The target is a protein with a nucleotidyltransferase domain, from bacteria of the order Eubacteriales. Its binding site runs along a helical surface and onto neighbouring loops and strands, mixing nonpolar and charged side chains. The binder is a helical miniprotein of 91 residues. All structures and binding effects described here are computed, and none is measured.

Target sequence: MHSNKLVGDGKLDPLLEELKNELQKVYGSHLRSIILFGSYARGDYDPESDIDIMVLVDLDDAGQRQFSNALVEKVADIFIKYGVLISVIDSNYKDFNSRASYVPFYKNVIREGVVVYAV

Starting binder: MSKEIEEAIELIKKIAEGENIKKNIRKAYRVLKKLKGDKSALSKVLDVARKIADKRYKIYLSLGGNSAERDNYFSVMFIVFVLEKLIEQSQ

Predicted starting complex, target first:
Amino acid sequence: MHSNKLVGDGKLDPLLEELKNELQKVYGSHLRSIILFGSYARGDYDPESDIDIMVLVDLDDAGQRQFSNALVEKVADIFIKYGVLISVIDSNYKDFNSRASYVPFYKNVIREGVVVYAV
Amino acid sequence: MSKEIEEAIELIKKIAEGENIKKNIRKAYRVLKKLKGDKSALSKVLDVARKIADKRYKIYLSLGGNSAERDNYFSVMFIVFVLEKLIEQSQ
């Protein structure tokens, strides 16, 4: 997983920078990581492809639900501005990291993922 | 009620039921763009979308936060936020 990989020949950099800034506003100090995965991370996307984002936070499911409306509003803002649909999955960062070696979905995120933000 | 208003509402109902959510979001947005600048029409769709979202929220809570009902509710809320932004841009 590489933090310096260009995505979409660098055309997504403004969108990803804005997403990072807005998610920092939503989650504050709870935000641990933002990982791009899926077709955009692999480079095999098409015009109908979603941008797939994993958001790792230090919140359990109940805590994550408290931020869900704010998250969805920011995703809608980016959609209006950039015309690209973002599919966001939020998850507890300890659960993700402890299961990444044997949960197939998490293994795929680790294998193909591009780190947008990490603390 | 215009054809676009009725079409948008039907797509929002499909989204609320979990039917091809991402595809129907894109279809709904294409229809809503035809209403861009028509604040009255957009407000009519928004009123209905908010009522649909309220119903889905109650279902989501009654099922203890089930992940499929979470997706249904928040997919409708995505459309609510899109409508609000389109209305703001119609000034």

At the outset, the binder's fourth helix lays Phe74, Phe78, Phe81 and Val82 along the target's surface from Ser68 to Ile80, and binder Lys85 pairs with target Asp77. From the second helix, Ile25, Arg26 and Tyr29 reach the target around Asp50, Phe79 and Leu85. Each variant is built on and compared with the reference, the best design so far.

## Variant 1: the fourth helix

After Phe74Trp + Phe78Leu + Phe81Asp, the binder is predicted to bind far more loosely. Trp74 keeps target Val72 and reaches Val75, but leaves Ser68 and Asn69. The smaller Leu78 loses target Phe79 and Leu85, while Asp81 leaves target Val72 and hydrogen-bonds to the backbone of Glu73. Binder Arg26 also loses its salt bridge to target Asp50. Thinner nonpolar packing may be responsible, though no single edit can be blamed.

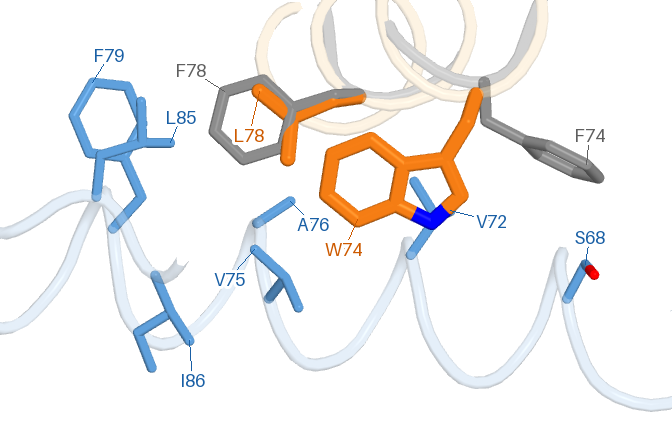
Phe78Leu and Phe74Trp near target Val72, Val75 and Phe79, with old side chains gray, new ones orange and target residues blue. Only one of the repeated predictions is pictured each time, with dashes for its possible hydrogen bonds; the text follows the consensus of the predictions, so the two can differ.

## Variant 2: position 70

With Arg70Lys, predicted binding persists essentially unchanged. Arg70, on the fourth helix, has no steady contact in this reference, whereas Lys70 forms a salt bridge with target Asp90. An exposed ion pair may gain little over contact with water.

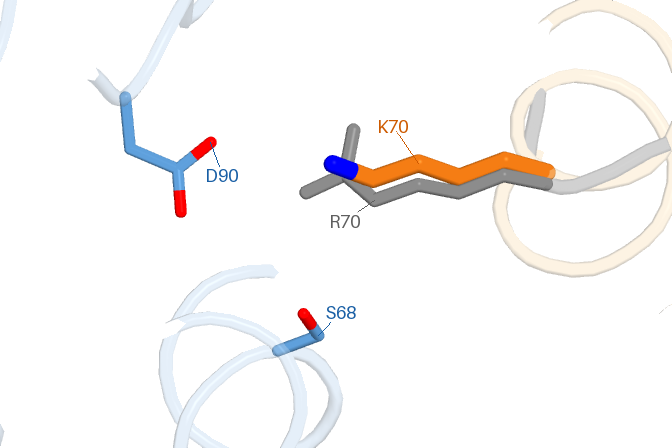
Arg70Lys with target Ser68 and Asp90.

## Variant 3: position 82

Val82Trp sends predicted binding sharply down. Val82 sits on the fourth helix against target Phe79 and Ile80, and with tryptophan there the binder has no reliable modelled placement. The large indole probably cannot fit a space that suits valine.

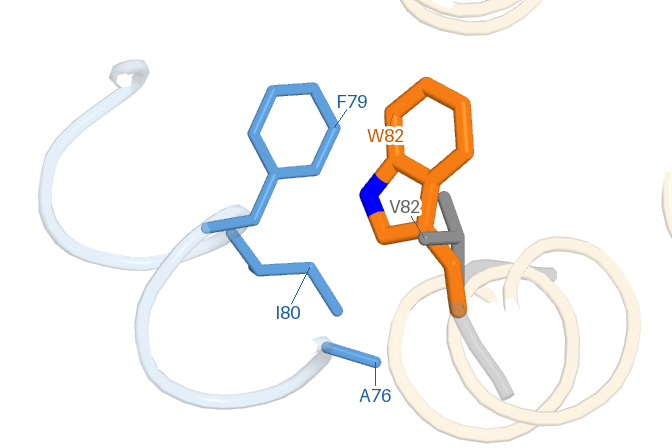
Val82Trp with target Ala76, Phe79 and Ile80.

## Variant 4: positions 78, 81 and 82

Next to the reference, the Phe78Tyr + Phe81Trp + Val82Thr variant is predicted to bind much worse. The original residues cover the target's nonpolar patch from Val72 to Leu85, and the new complex is too uncertain for contacts to be read. Added bulk or hydroxyl groups could disturb this packing, but their effects cannot be separated.

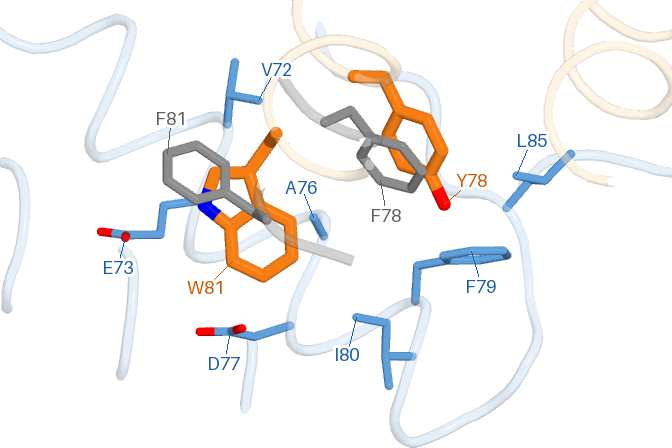
Phe78Tyr and Phe81Trp with target Val72, Glu73, Ala76 and Phe79.

## Variant 5: position 81

The computed call for Phe81Tyr is no appreciable change. Tyrosine rests on target Val72 and Glu73 just as phenylalanine does, suggesting that the ring does the same job and the hydroxyl is tolerated.

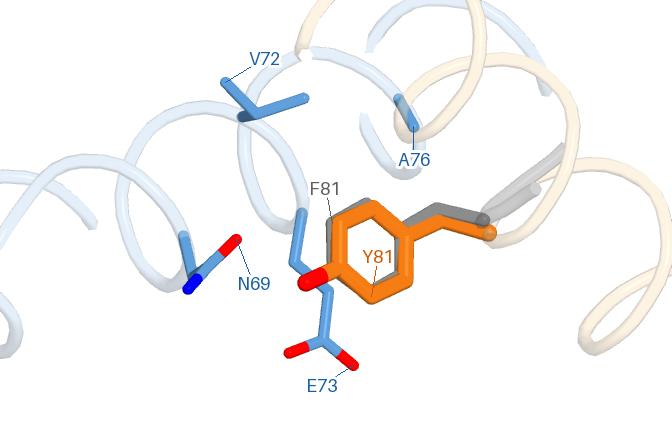
Phe81Tyr with target Asn69, Val72 and Glu73.

## Variant 6: position 74

For Phe74Asp, predicted binding is up. Phe74 lies against target Ser68, Asn69 and Val72; aspartate keeps only Val72, while Tyr60 on the binder's third helix settles against target Arg65. A small polar side chain may suit this partly polar stretch and let its neighbours approach. This variant becomes the reference.

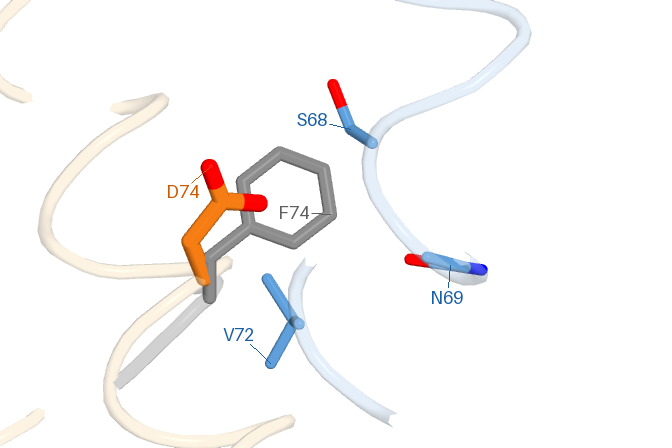
Phe74Asp with target Ser68, Asn69 and Val72.

## Variant 7: positions 5, 65 and 85

After Ile5Ala + Gly65Tyr + Lys85Arg, the binder is predicted to bind more tightly. Position 5, in the first helix, has no steady contact before or after. Tyr65 gives a binder loop new packing against target Arg65. Lys85 in this reference only leans on target Ile80, whereas Arg85 keeps that contact and forms salt bridges with target Glu73 and Asp77, as its broad guanidinium group allows.

Binder Lys22 loses a hydrogen bond to target Ser87. Either Tyr65 or Arg85 could explain the gain, and all three edits are carried into the new reference.

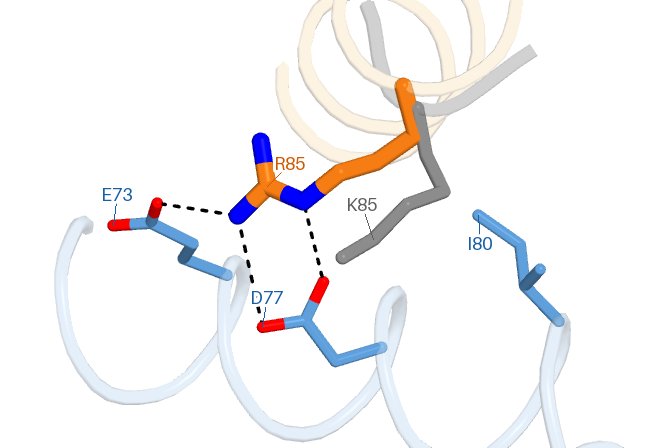
Lys85Arg with target Glu73, Asp77 and Ile80.

## Variant 8: positions 26, 61 and 78

With Arg26Lys + Leu61Met + Phe78Gln, predicted binding deteriorates. Lys26 preserves the contacts with target Asp50 and Leu85, and Met61, on the third helix, lies more fully against target Arg65 than leucine does. Gln78, however, keeps only target Ala76, giving up Val75, Phe79 and Leu85. A polar amide on this nonpolar patch is a plausible cause, though it is not tested alone.

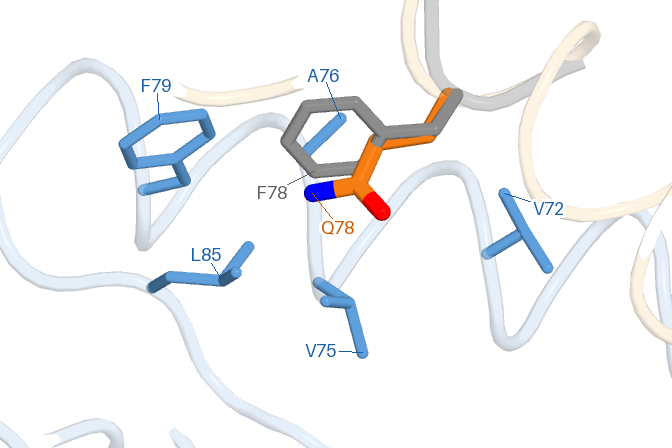
Phe78Gln with target Val75, Ala76, Phe79 and Leu85.

## Variant 9: positions 36, 70 and 78

Under Lys36Leu + Arg70Lys + Phe78Leu, predicted binding stays put. Loop position 36 remains out of contact. Arg70 pairs with target Asp90 in the present reference, but Lys70 merely grazes target Ser68.

Leu78 retains only target Ala76, while binder Ile25 and Tyr29 pick up target Phe79 and Ile80, respectively. Since Gln78 has the same reduced contact, leucine's nonpolar character may be what makes it tolerable here. The reference keeps Phe78.

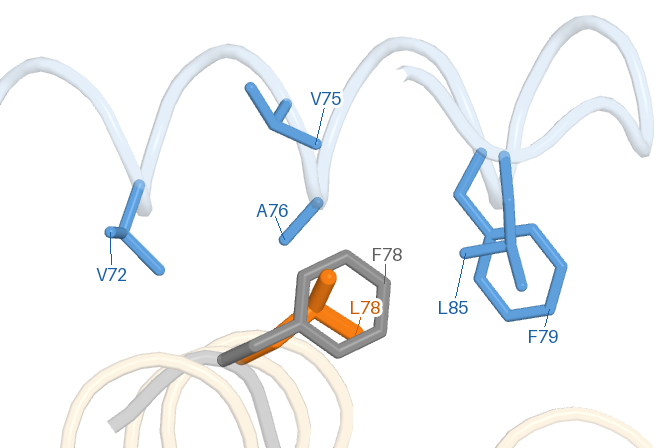
Phe78Leu with target Val75, Ala76, Phe79 and Leu85.

## Variant 10: positions 29, 57 and 78

The Tyr29Gln + Tyr57Asp + Phe78Ala variant is expected to bind far worse than the reference. Gln29 still meets target Phe79, and Asp57, on the third helix, turns a glancing contact with target Arg65 into a salt bridge. Ala78 only brushes target Val72 and Ala76. The space vacated by its ring probably costs more than the ion pair returns, although the other edits may contribute.

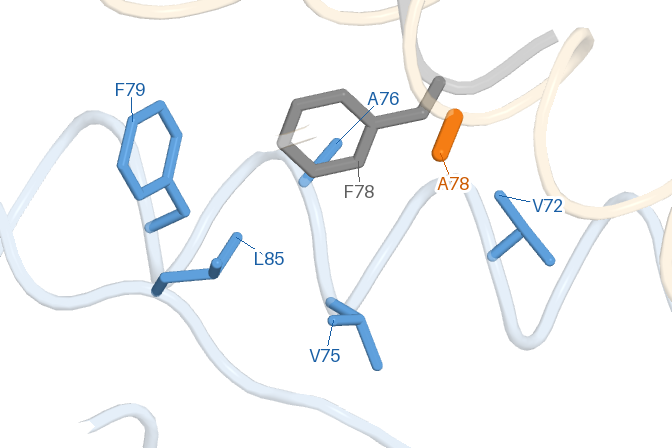
Phe78Ala with target Val72, Ala76, Phe79 and Leu85.

## Variant 11: position 73

The predicted effect of Tyr73Leu is no real change. This fourth-helix residue gives up its hydrogen bond to target Asn69 and only skims target Arg65, while binder Phe78 adds contact with target Val72. The hydrogen bond appears dispensable.

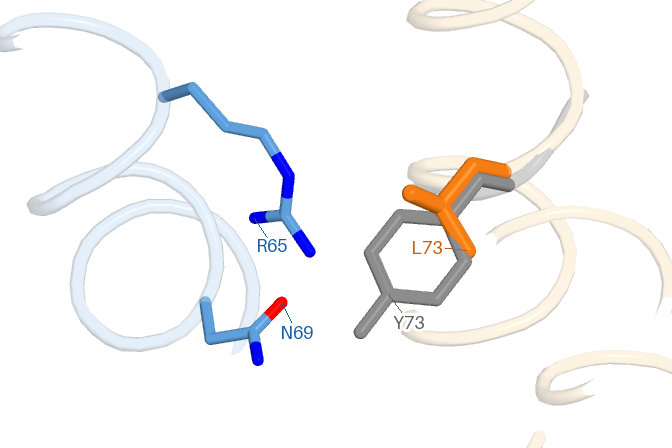
Tyr73Leu with target Arg65 and Asn69.

## Variant 12: position 81

For Phe81Met, computed binding is down by a large margin. Methionine touches the same target residues, Asn69, Val72 and Glu73, so the contacts do not explain the loss. Given that tyrosine is tolerated, a flat, rigid ring may supply a fit that a flexible chain cannot.

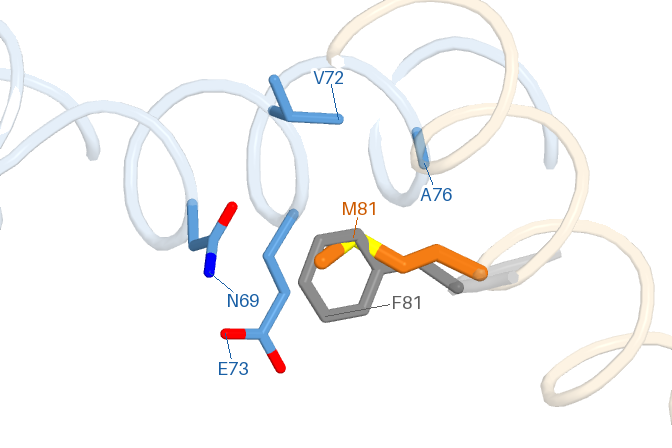
Phe81Met with target Asn69, Val72 and Glu73.

## Variant 13: position 36

After Lys36Leu alone, the binder is expected to bind as before. Neither side chain at this loop position holds a contact with the target, which is consistent with the charge being unimportant.

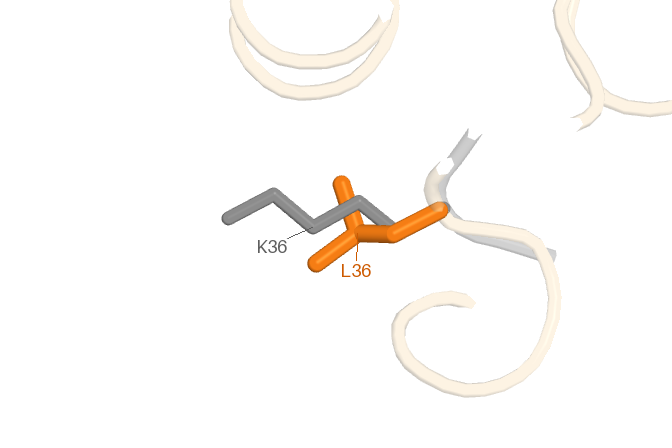
Lys36Leu, with no target residue near enough to draw.

## Variant 14: positions 57, 66 and 70

With Tyr57Lys + Asn66Ser + Arg70Glu, predicted binding holds about level. Lys57 drops a faint contact with target Arg65, and loop position 66 stays out of contact. Reversing the charge at position 70 trades a salt bridge with target Asp90 for one with target Arg65, perhaps an even exchange.

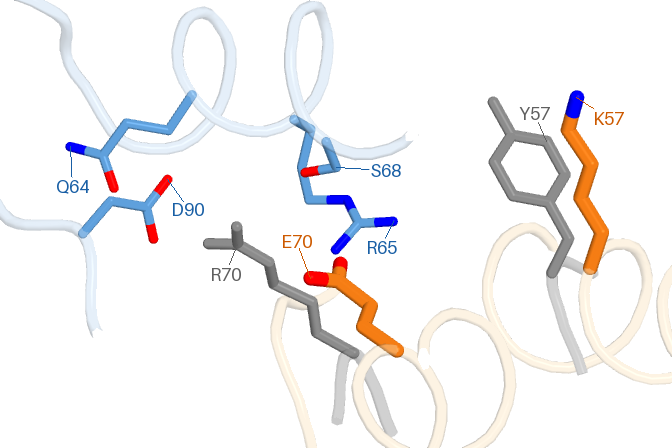
Arg70Glu and Tyr57Lys with target Arg65, Ser68 and Asp90.

## Variant 15: position 38

Asp38Lys leaves predicted binding where it was. This loop residue has no steady target contact with either charge. Elsewhere, binder Lys22 gains a hydrogen bond to target Ser87, without evident benefit.

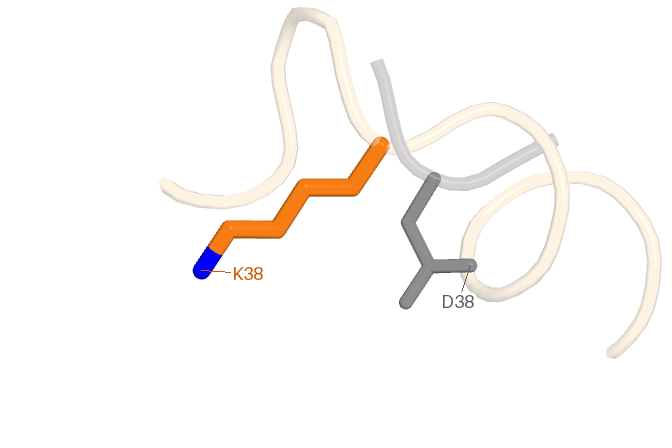
Asp38Lys, with no target residue in drawing range.

## Variant 16: position 20

Next to the reference, the Asn20Asp variant is predicted to bind about equally well. Neither amide nor acid at this loop position engages the target. Binder Phe81 slips off target Asn69, apparently at little cost.

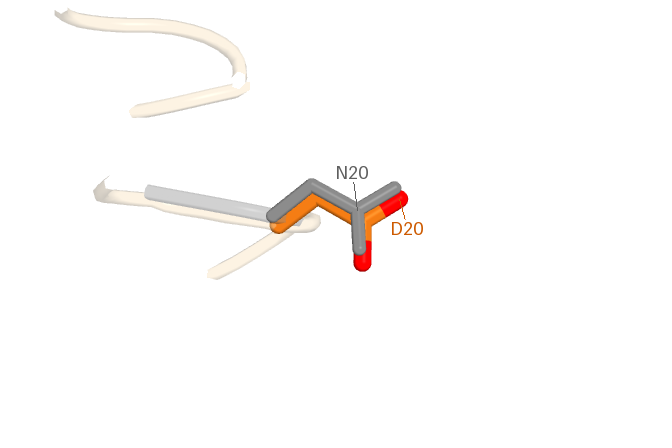
Asn20Asp, with no target residue close enough to show.

## Variant 17: positions 26, 78 and 81

The computed call for Arg26Trp + Phe78Met + Phe81His is a loss. Trp26 lies on target Phe79 and Leu85 but forfeits the salt bridge to Asp50, which binder Lys22 takes up. Met78 keeps phenylalanine's partners, and His81 keeps target Val72 and Glu73 but leaves Asn69. The smaller, more polar ring at position 81 may pack less well, but any of the edits could contribute.

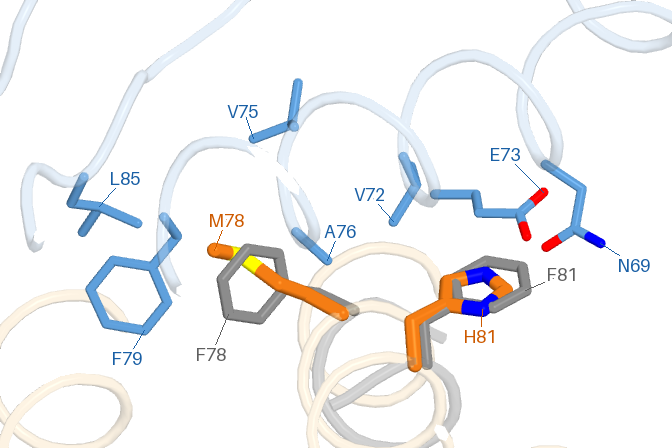
Phe78Met and Phe81His with target Val72, Glu73, Phe79 and Leu85.

## Variant 18: position 89

For Gln89Met, predicted binding is flat. Near the end of the fourth helix, both side chains only graze target Ile80, probably too lightly for added hydrophobicity to matter.

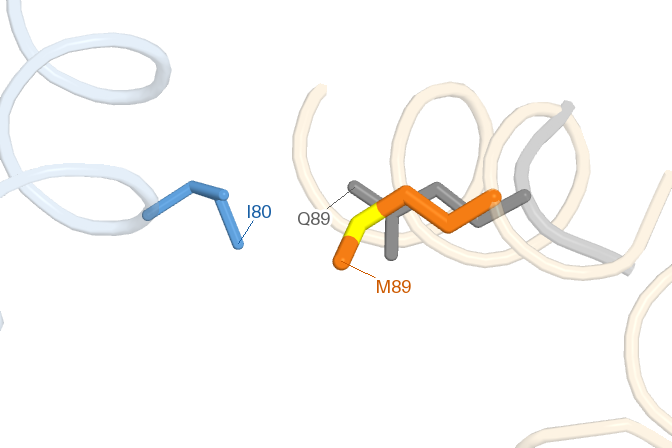
Gln89Met with target Ile80.

## Variant 19: position 70

After Arg70Glu alone, the binder is predicted to bind much as before. The salt bridge to target Asp90 again gives way to packing and an ion pair with target Arg65. With a potential partner of each sign nearby, the position seems to accept either charge.

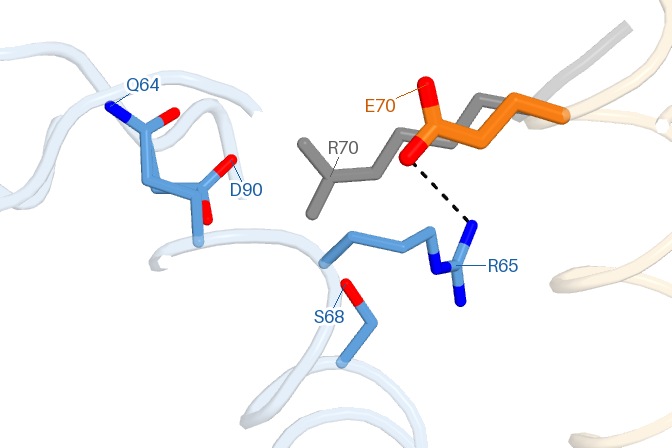
Arg70Glu with target Arg65, Ser68 and Asp90.

## What the target asks of a binder

The best design overall is variant 7, carrying Ile5Ala + Gly65Tyr + Phe74Asp + Lys85Arg. It is predicted to bind better than the starting design, and its interface is modelled with confidence.

Final binder: MSKEAEEAIELIKKIAEGENIKKNIRKAYRVLKKLKGDKSALSKVLDVARKIADKRYKIYLSLGYNSAERDNYDSVMFIVFVLERLIEQSQ

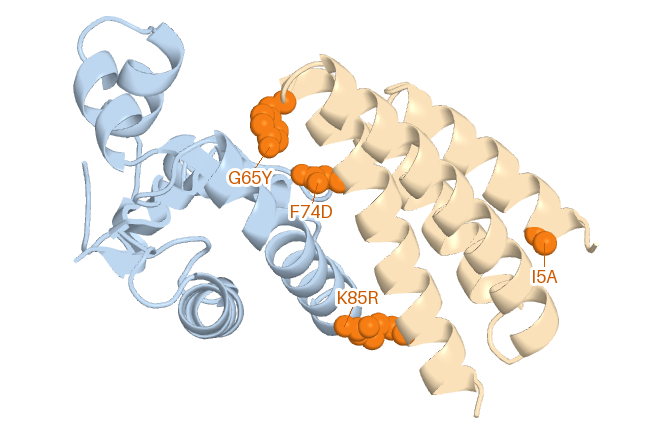
The final complex, with the target pale blue, the binder pale orange and side chains that differ from the start as orange spheres.

The predictions favor a nonpolar core on the binder's fourth helix. Position 81 does best with phenylalanine or tyrosine over target Val72 and Glu73. Position 78 suits a substantial nonpolar side chain facing target Val75, Ala76, Phe79 and Leu85, with phenylalanine the safest choice and leucine tolerated in one combination. Position 82 suits compact valine beside target Ile80.

Around this core, the predictions favor aspartate over phenylalanine at position 74, where the final model shows a hydrogen bond to target Ser68. They also favor, as a set, the edits that place Arg85 between target Glu73 and Asp77 and Tyr65 against target Arg65. Binder Lys22, Arg26 and Tyr29 cover target Asp50, Phe79 and Leu85, though none is tested alone. Binder positions 20, 36, 38, 70, 73 and 89 accept the substitutions tried with little predicted effect.

The clearest choices to avoid are tryptophan at position 82 and methionine at position 81. Alanine, glutamine or tyrosine at 78 and aspartate, histidine or tryptophan at 81 are also suspect, since they appear only in combinations predicted to bind worse.